Biochemist: What is the target?

Structural biologist: FliS from Eubacteriales, a chaperone for flagellar secretion. The site in question is mostly helical, with aromatic and aliphatic side chains alongside several acidic ones.

Biochemist: The target's sequence is MALKNPYAKYANERVTTASPAELTLMLYEGAIKFCNIAKLDIEKGELGDAMGNVQKARKIIVELQSTLDFQYPVAKDFDIIYNYIFQLMVTANREHTVEAVDAILVELRELRDAWKQVMKAAKNPT

The starting design, a 70-residue minibinder, is MYTLEELQREARKYFDKIFSEKGSQELRAAVLVLGVLVSIAKDGSASPEIRKAAREIAREKLEYIKERMQ

This is the structural model for those sequences.
Amino acid sequence: MALKNPYAKYANERVTTASPAELTLMLYEGAIKFCNIAKLDIEKGELGDAMGNVQKARKIIVELQSTLDFQYPVAKDFDIIYNYIFQLMVTANREHTVEAVDAILVELRELRDAWKQVMKAAKNPT
Amino acid sequence: MYTLEELQREARKYFDKIFSEKGSQELRAAVLVLGVLVSIAKDGSASPEIRKAAREIAREKLEYIKERMQ
């Protein structure tokens, strides 16, 4: 379980090429991709497709959240972020606007960038 | 500049503030991620490299937040 023990990901990174941390980053990138596609769909007036793509991003966030391990204090911080992202996705589903999807992207990109920087430090052994 | 204890205290302060009033989406995202970074920096089971990186990134986030919240 990659996110049920976020600290186990750090312990295993030297052993594998597809670490739990790398899988988490791929999931964030996937959620971002689906939201970018949803914006294009809205701009084309294809609101059904747009909300389908937001739903795909939501499923990724649900997966990440369902694997959180609350034995570790950081899981509470991730849970707060994921719940807020869900609120933003509800707003996007109600409003069908680029602005509402952009709000999701701001949160996802900030989280992805911070995770990427932490991973980068883990890959620079001393 | 910021010790880990100071980062934690500032992170809590801005978390309480950003959710009790309207802030920009970018500020809110930064405040939420700051909380994660402080928790990683405090984790004794994480490698020294990870804890150091989390602390440095947390300092950068805190300075960004302070510049934009009055």
């Amino acid at each position: 379980m990659a996110l049920k023990n976020p600290y186990a990901k750090y312990a295993n990174e030297r052993v594998t090429t597809a670490s739990p941390a790398e899988l988490t980053l791929m999931l964030y990138e996937g959620a971002i991709k689906f939201c970018n596609i949803a914006k294009l769909d809205i701009e084309k007036g294809e609101l059904g497709d747009a909300m389908g793509n937001v739903q795909k991003a939501r499923k990724i966030i649900v997966e990440l959240q369902s694997t959180l391990d609350f034995q570790y204090p950081v899981a509470k911080d991730f849970d707060i972020i994921y719940n807020y992202i869900f609120q933003l996705m509800v707003t996007a589903n109600r409003e069908h606007t680029v602005e509402a999807v952009d709000a999701i992207l701001v949160e996802l990109r900030e989280l992805r960038d911070a995770w990427k920087q932490v991973m980068k430090a883990a890959k620079n052994p001393t | 500049m910021y010790t880990l204890e100071e980062l934690q205290r500032e992170a809590r302060k801005y978390f309480d503030k950003i959710f009790s009033e309207k802030g920009s989406q970018e500020l809110r995202a930064a405040v939420l991620v700051l909380g994660v970074l402080v928790s990683i920096a405090k984790d004794g089971s994480a490698s020294p490299e990870i804890r150091k990186a989390a602390r440095e990134i947390a300092r950068e986030k805190l300075e960004y937040i302070k510049e934009r919240m009055q």

How should we read the results?

Structural biologist: All structures and binding effects here are model predictions, so experiments might show something different. Each round mutates the incumbent, the best design so far, and is compared with it.

Biochemist: Round one changes G to E at position 35, in the binder's second helix. What happens?

Structural biologist: The variant is less likely to bind, by the model, so the start remains the incumbent. Neither has a reliable placement on FliS, leaving no contacts to explain the difference.

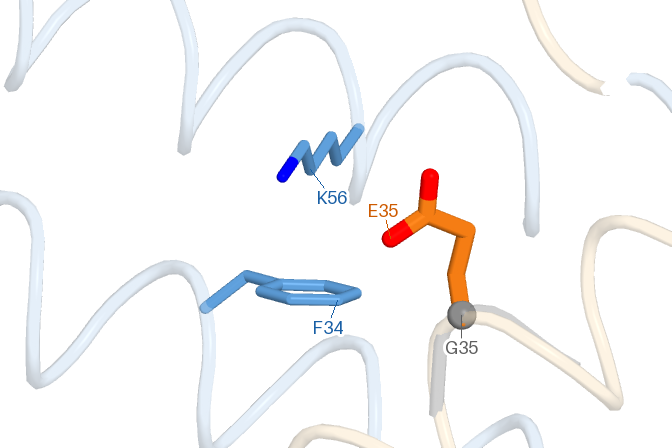
G to E at position 35 near target F34 and K56, with the old binder laid onto the new pose, the old side chain gray, the new one orange and target residues blue. Throughout, dashed lines are the polar contacts of just the one model drawn; the text goes by what most predictions agree on, which may be fewer bonds.

Biochemist: What about S to E at position 39, with I to M at position 50 in the third helix?

Structural biologist: That is expected to be a weaker binder and is dropped. The pose is still uncertain, and neither mutation can be singled out.

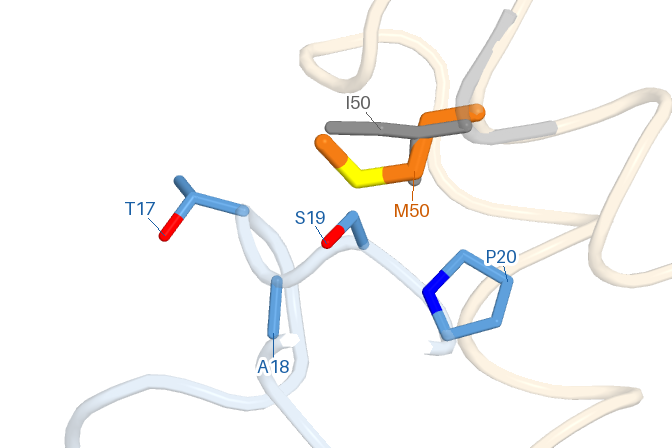
I to M at position 50 near target T17, A18, S19 and P20, with the old binder laid onto the new pose.

Biochemist: Next come V to F at position 36, S to A at position 39 and D to Q at position 43.

Structural biologist: Together they are predicted to stabilize the complex, and all are carried forward. A defined pose emerges, with the binder's F36 nestled among target Y28, F78, I81, L111, A114 and W115. Binder A39 lies against target D77 and F78, while Q43, in the following loop, hydrogen-bonds to the backbone of target L68. A large ring suits such a hydrophobic pocket, though the mutations share the credit.

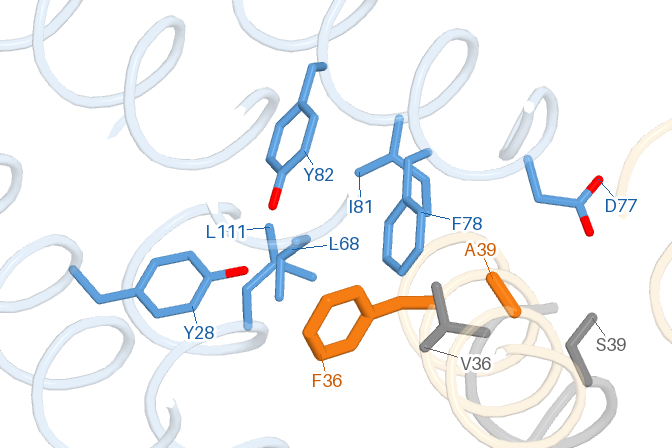
V to F at position 36 and S to A at position 39, with target Y28, D77, F78, I81 and L111.

Biochemist: And A to D at position 39, with Q to D at position 43?

Structural biologist: By the model, binding becomes far less likely, so the incumbent stands. The defined pose disappears, and with it the contacts of binder A39 and Q43. A carboxylate beside target D77 could be repelled, but either mutation may be responsible.

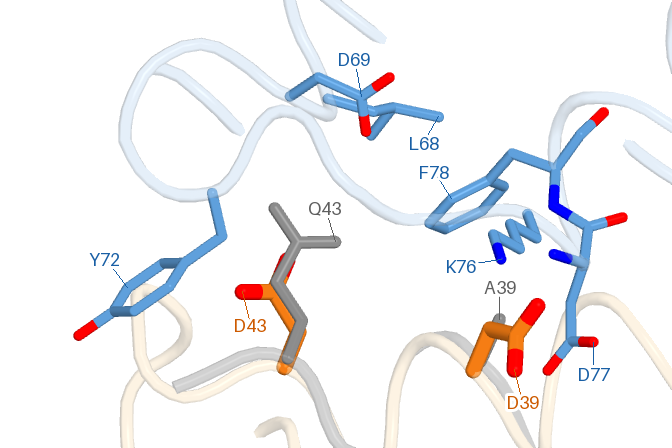
A to D at position 39 and Q to D at position 43, laid onto the earlier design's pose near target L68, Y72, D77 and F78.

Biochemist: Round five pairs A to R at position 29 with F to I at position 36.

Structural biologist: The pair is predicted to destabilize the complex severely and is discarded. Binder A29 had rested against target E110 and F36 had occupied the pocket, but now no pose is dependable. Arginine may be too bulky there, or isoleucine too small.

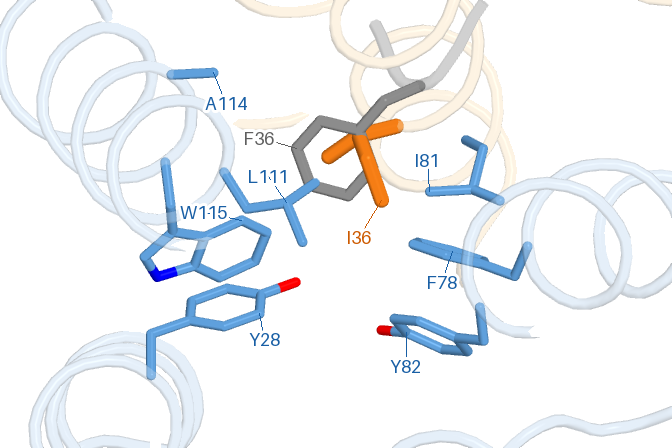
F to I at position 36, with target Y28, F78, I81, L111 and W115.

Biochemist: How does S to Q at position 45, in the binder's loop, fare?

Structural biologist: It is expected to be a stronger binder and becomes the incumbent. The serine touched target Y72, whereas the glutamine has no lasting partner at this stage, so the contacts don't explain the gain.

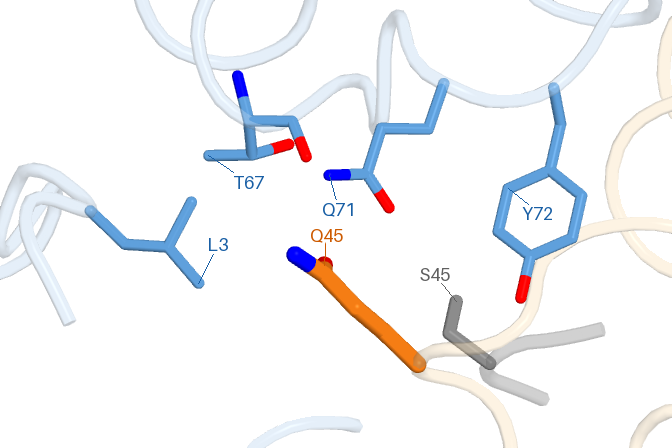
S to Q at position 45, with target T67, Q71 and Y72.

Biochemist: Then G to A at position 35, with V to G at position 38?

Structural biologist: That makes for a much weaker expected binder, and neither is kept. Binder G35 only grazed target I81, and V38 had no consistent target contact, yet the pose becomes unreliable. Glycine at 38 might loosen the helix, or the methyl at 35 might crowd the interface.

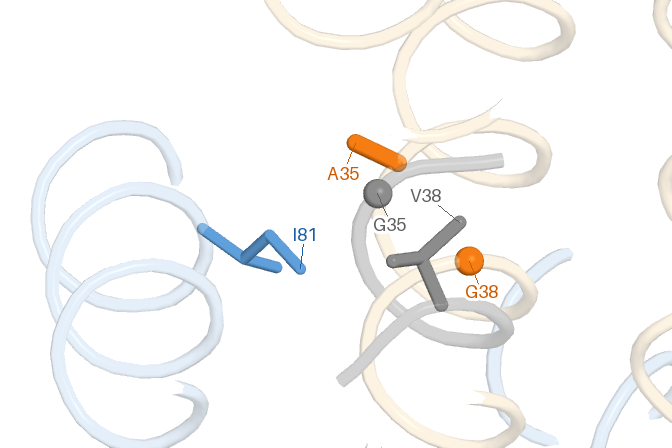
G to A at position 35 and V to G at position 38, with target I81.

Biochemist: Round eight combines G to E at position 35, I to L at position 40 and I to Y at position 57.

Structural biologist: The model makes this variant far less likely to bind, and the incumbent stays. Binder I40 had leaned on target F78 and W115, and I57 on target Q117 and V118, but no clear pose survives. Charge beside target I81, altered branching at 40 or bulk at 57 could each disrupt the fit.

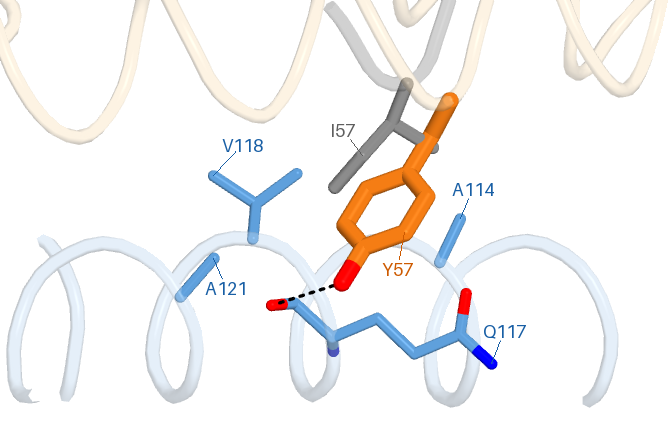
I to Y at position 57, with target A114, Q117, V118 and A121.

Biochemist: What does A to E at position 39 do alone?

Structural biologist: It is predicted to destabilize the complex greatly, so alanine stays. The methyl sat against target F78, and with glutamate the placement becomes uncertain. Every acidic replacement tried here has lost, suggesting that this spot near target D77 suits something small and uncharged.

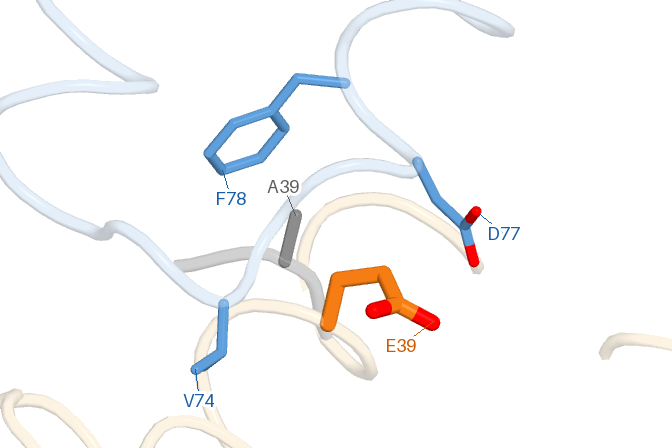
A to E at position 39, with target V74, D77 and F78.

Biochemist: And A to F at position 46, in the loop?

Structural biologist: A stronger binder is expected, and it takes over as the incumbent. Alanine made no sustained contact, but phenylalanine reaches target P20, A21, L68 and W115. Binder I50 also picks up target M119. The ring probably covers hydrophobic surface that a methyl cannot reach.

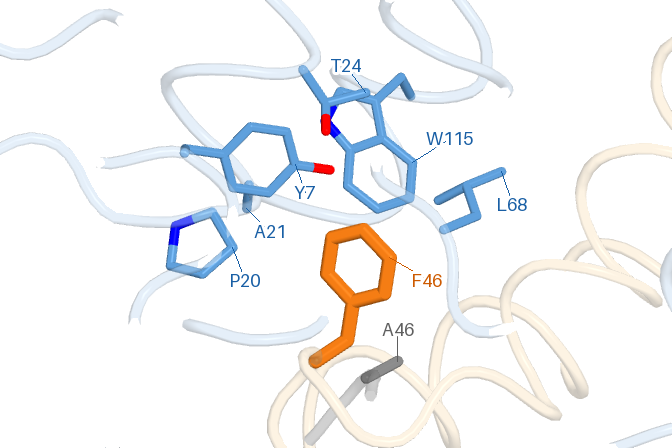
A to F at position 46, with target P20, A21, L68 and W115.

Biochemist: Next is F to K at position 19, in the first helix, with I to E at position 50.

Structural biologist: Binding is much less likely, by the model, and both are rejected. Binder F19 lay against target Y84, which lysine does not hold. At 50, glutamate keeps target V118 and A122 but gives up W115 and M119. Binder V33 also loses target A114, and binder A53 loses target A122. Both mutations put charge where nonpolar packing was, a plausible shared cause.

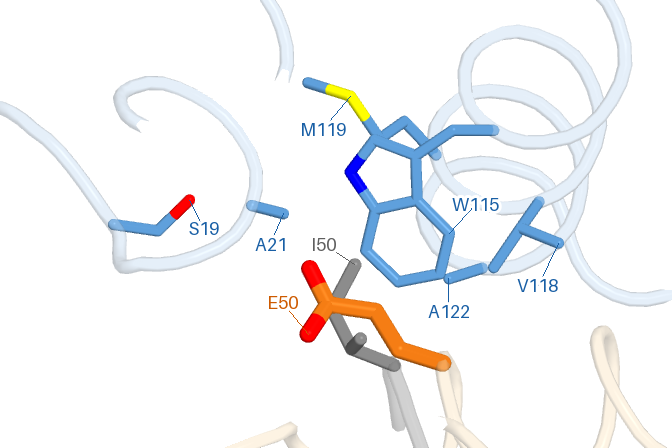
I to E at position 50, with target W115, V118, M119 and A122.

Biochemist: Round twelve has G to A at position 35 and I to V at position 57.

Structural biologist: These are predicted to stabilize the complex, giving a new incumbent. Binder A35 now sits firmly against target I81, and V57 retains isoleucine's contacts with target Q117 and V118. Binder L37 gains target V118 and binder E60 hydrogen-bonds to target Q117, although binder Q8 loses its hydrogen bond to target D77. The credit is shared, but alanine's acceptance here points toward glycine at 38 as round seven's problem.

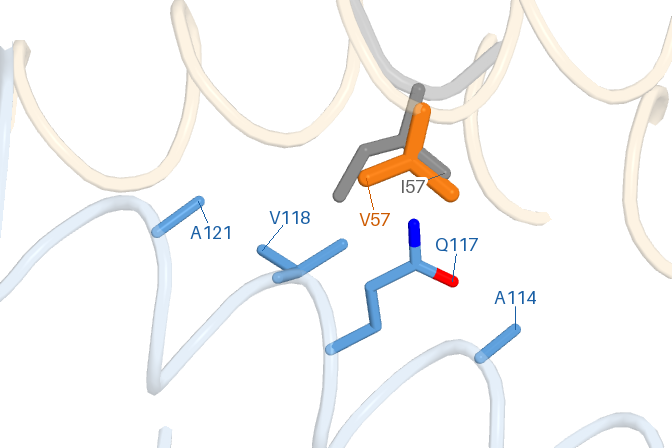
I to V at position 57, with target A114, Q117, V118 and A121.

Biochemist: What of F to L at position 46, I to M at position 50 and E to R at position 60?

Structural biologist: The result is expected to be a far weaker binder and is set aside. Leucine lets go of target P20, L68 and W115, and arginine loses the hydrogen bond to target Q117. Binder Q25, A29 and V33 shed contacts too. Methionine keeps isoleucine's partners, so suspicion falls more on 46 and 60.

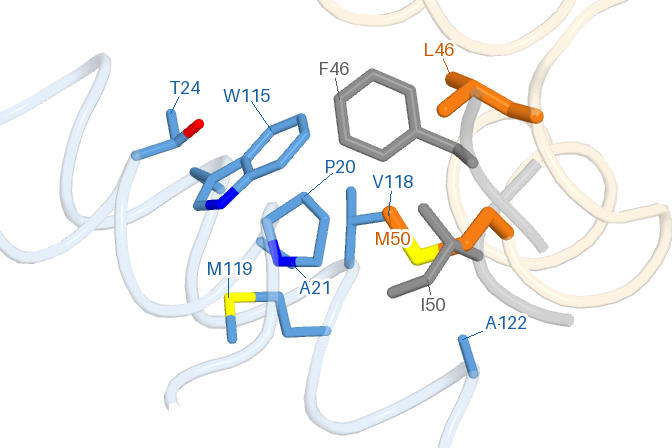
I to M at position 50 and F to L at position 46, with target P20, W115, V118, M119 and A122.

Biochemist: And F to I at position 36 by itself?

Structural biologist: The complex is predicted to be strongly destabilized, so phenylalanine stays. Its ring touched target Y28, F78, L111 and W115, while isoleucine yields no trustworthy pose. Hydrophobicity alone seems insufficient, and the pocket probably needs the ring's size and shape.

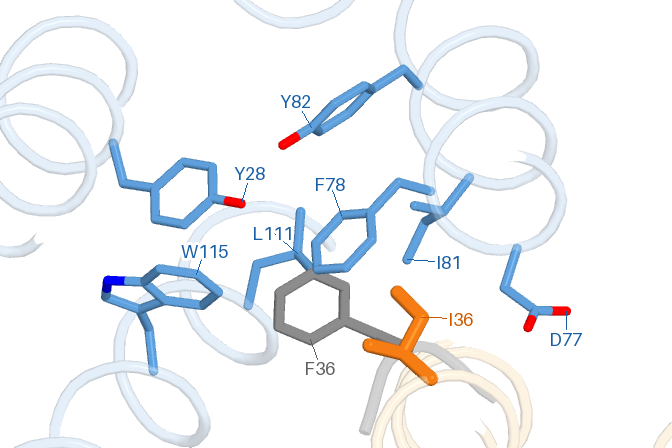
F to I at position 36, with target Y28, F78, L111 and W115.

Biochemist: Round fifteen brings L to K at position 32, I to A at position 40 and E to D at position 49.

Structural biologist: This variant is less likely to bind, by the model, and the incumbent holds. Binder K32 keeps target I81 and trades Y84 for a salt bridge with E107. Binder A40 keeps target W115 but loses F78, and binder D49 only brushes target A122, where glutamate had rested. Elsewhere, binder R12 pairs with target D77 and binder F15 meets target I81, but binder Q25 loses target A103 and V106. The new salt bridges apparently cannot repay the lost packing.

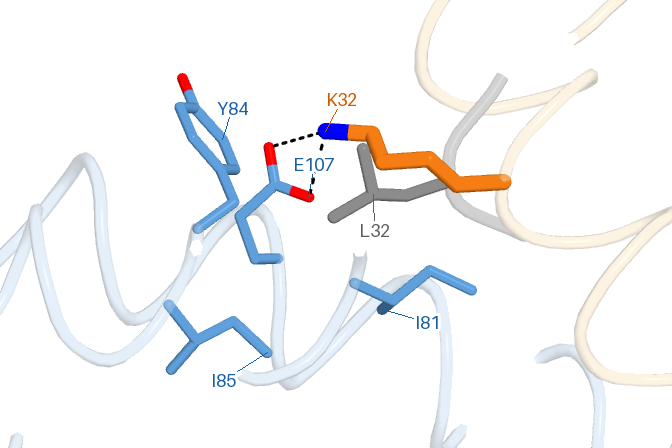
L to K at position 32, with target I81, Y84, I85 and E107.

Biochemist: What about Q to E at position 25, early in the second helix?

Structural biologist: It is expected to be a weaker binder and is not kept. Glutamine touched target A103 and V106 and hydrogen-bonded to the A103 backbone, whereas glutamate merely skims target V106 and E107. It lacks the amide donor and brings negative charge to an acidic area. That probably outweighs the contacts gained by binder R12 with target D77 and binder R28 with target Y84.

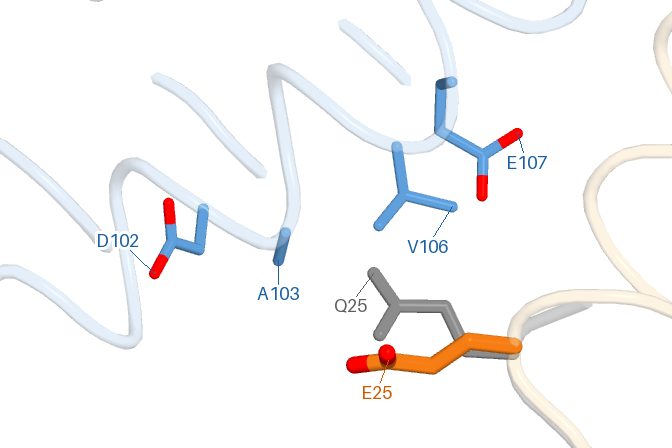
Q to E at position 25, with target D102, A103, V106 and E107.

Biochemist: And R to M at position 28 of the binder?

Structural biologist: Predicted stability is essentially unchanged, so the incumbent remains. Arginine hardly met target Y84 and E107, while methionine settles against Y84. Binder F15, L37 and Q43 gain contacts, but I40 and Q43 lose target F78, so the changes may cancel.

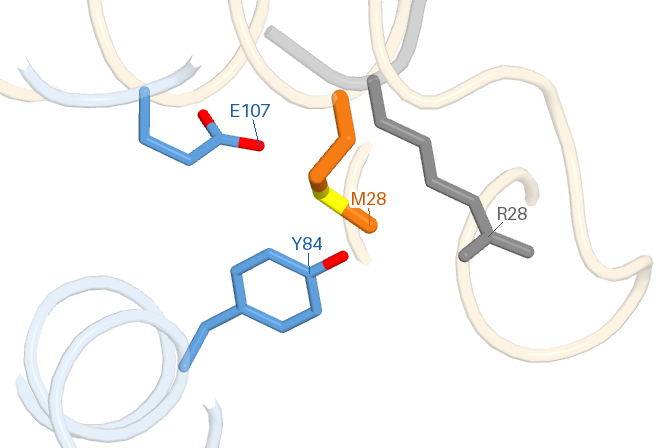
R to M at position 28, with target Y84 and E107.

Biochemist: How about E to K at position 60?

Structural biologist: That is predicted to destabilize the complex, and glutamate stays. Lysine loses the hydrogen bond to target Q117, while binder Q25 loses packing with target A103 and binder L37 with target V118. As with arginine, a basic side chain seems a poor substitute for this hydrogen-bond acceptor.

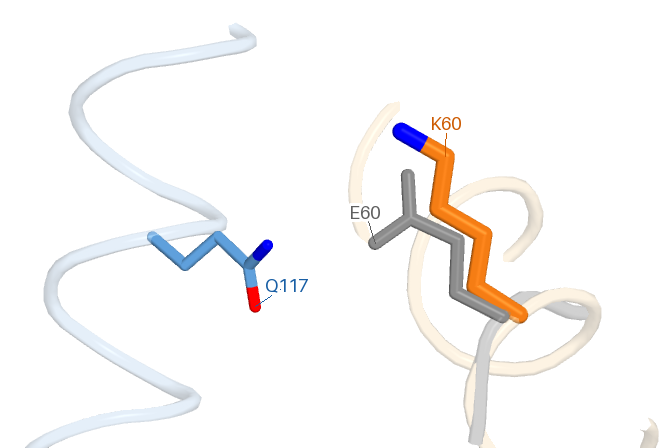
E to K at position 60, with target Q117.

Biochemist: Which design is best overall?

Structural biologist: The one from round twelve, expected to be a far stronger binder than the start, with a confidently modelled interface. It carries A35, F36, A39, Q43, Q45, F46 and V57, and its sequence is MYTLEELQREARKYFDKIFSEKGSQELRAAVLVLAFLVAIAKQGQFSPEIRKAAREVAREKLEYIKERMQ

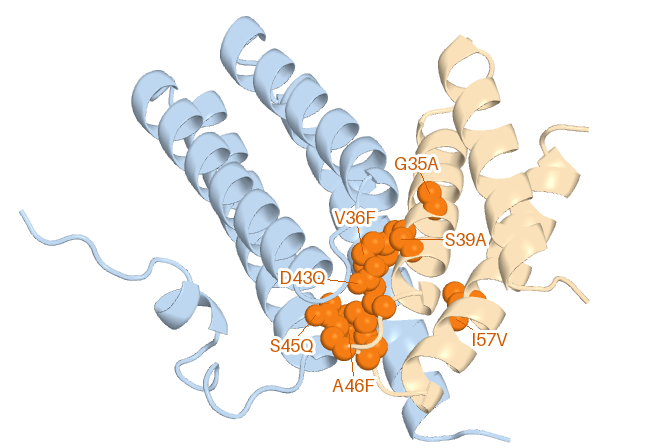
The whole final complex, with the target pale blue, the binder pale orange and side chains that differ from the start as orange spheres.

Biochemist: So what does this target want from a binder?

Structural biologist: The predictions favor a hydrophobic core with phenylalanine at binder positions 36 and 46, both touching target W115, and alanine at 39 against target F78. Nonpolar residues at binder positions 19, 32, 35, 40, 50 and 57 extend that core over target I81, Y84 and the helix bearing V118, though these were only changed in combination, apart from one inconclusive early test at 35.

Around the core, the predictions favor polar partners: binder Q25 for the target A103 backbone and binder E60 for target Q117. In the final model, binder Q45 also hydrogen-bonds to the backbone of target T67 and L68, and binder K42 pairs with target D77. They disfavor shrinking the ring at 36, acids at 25 or 39, a base at 60 and, less certainly, glycine at 38 or trading nonpolar packing for charge.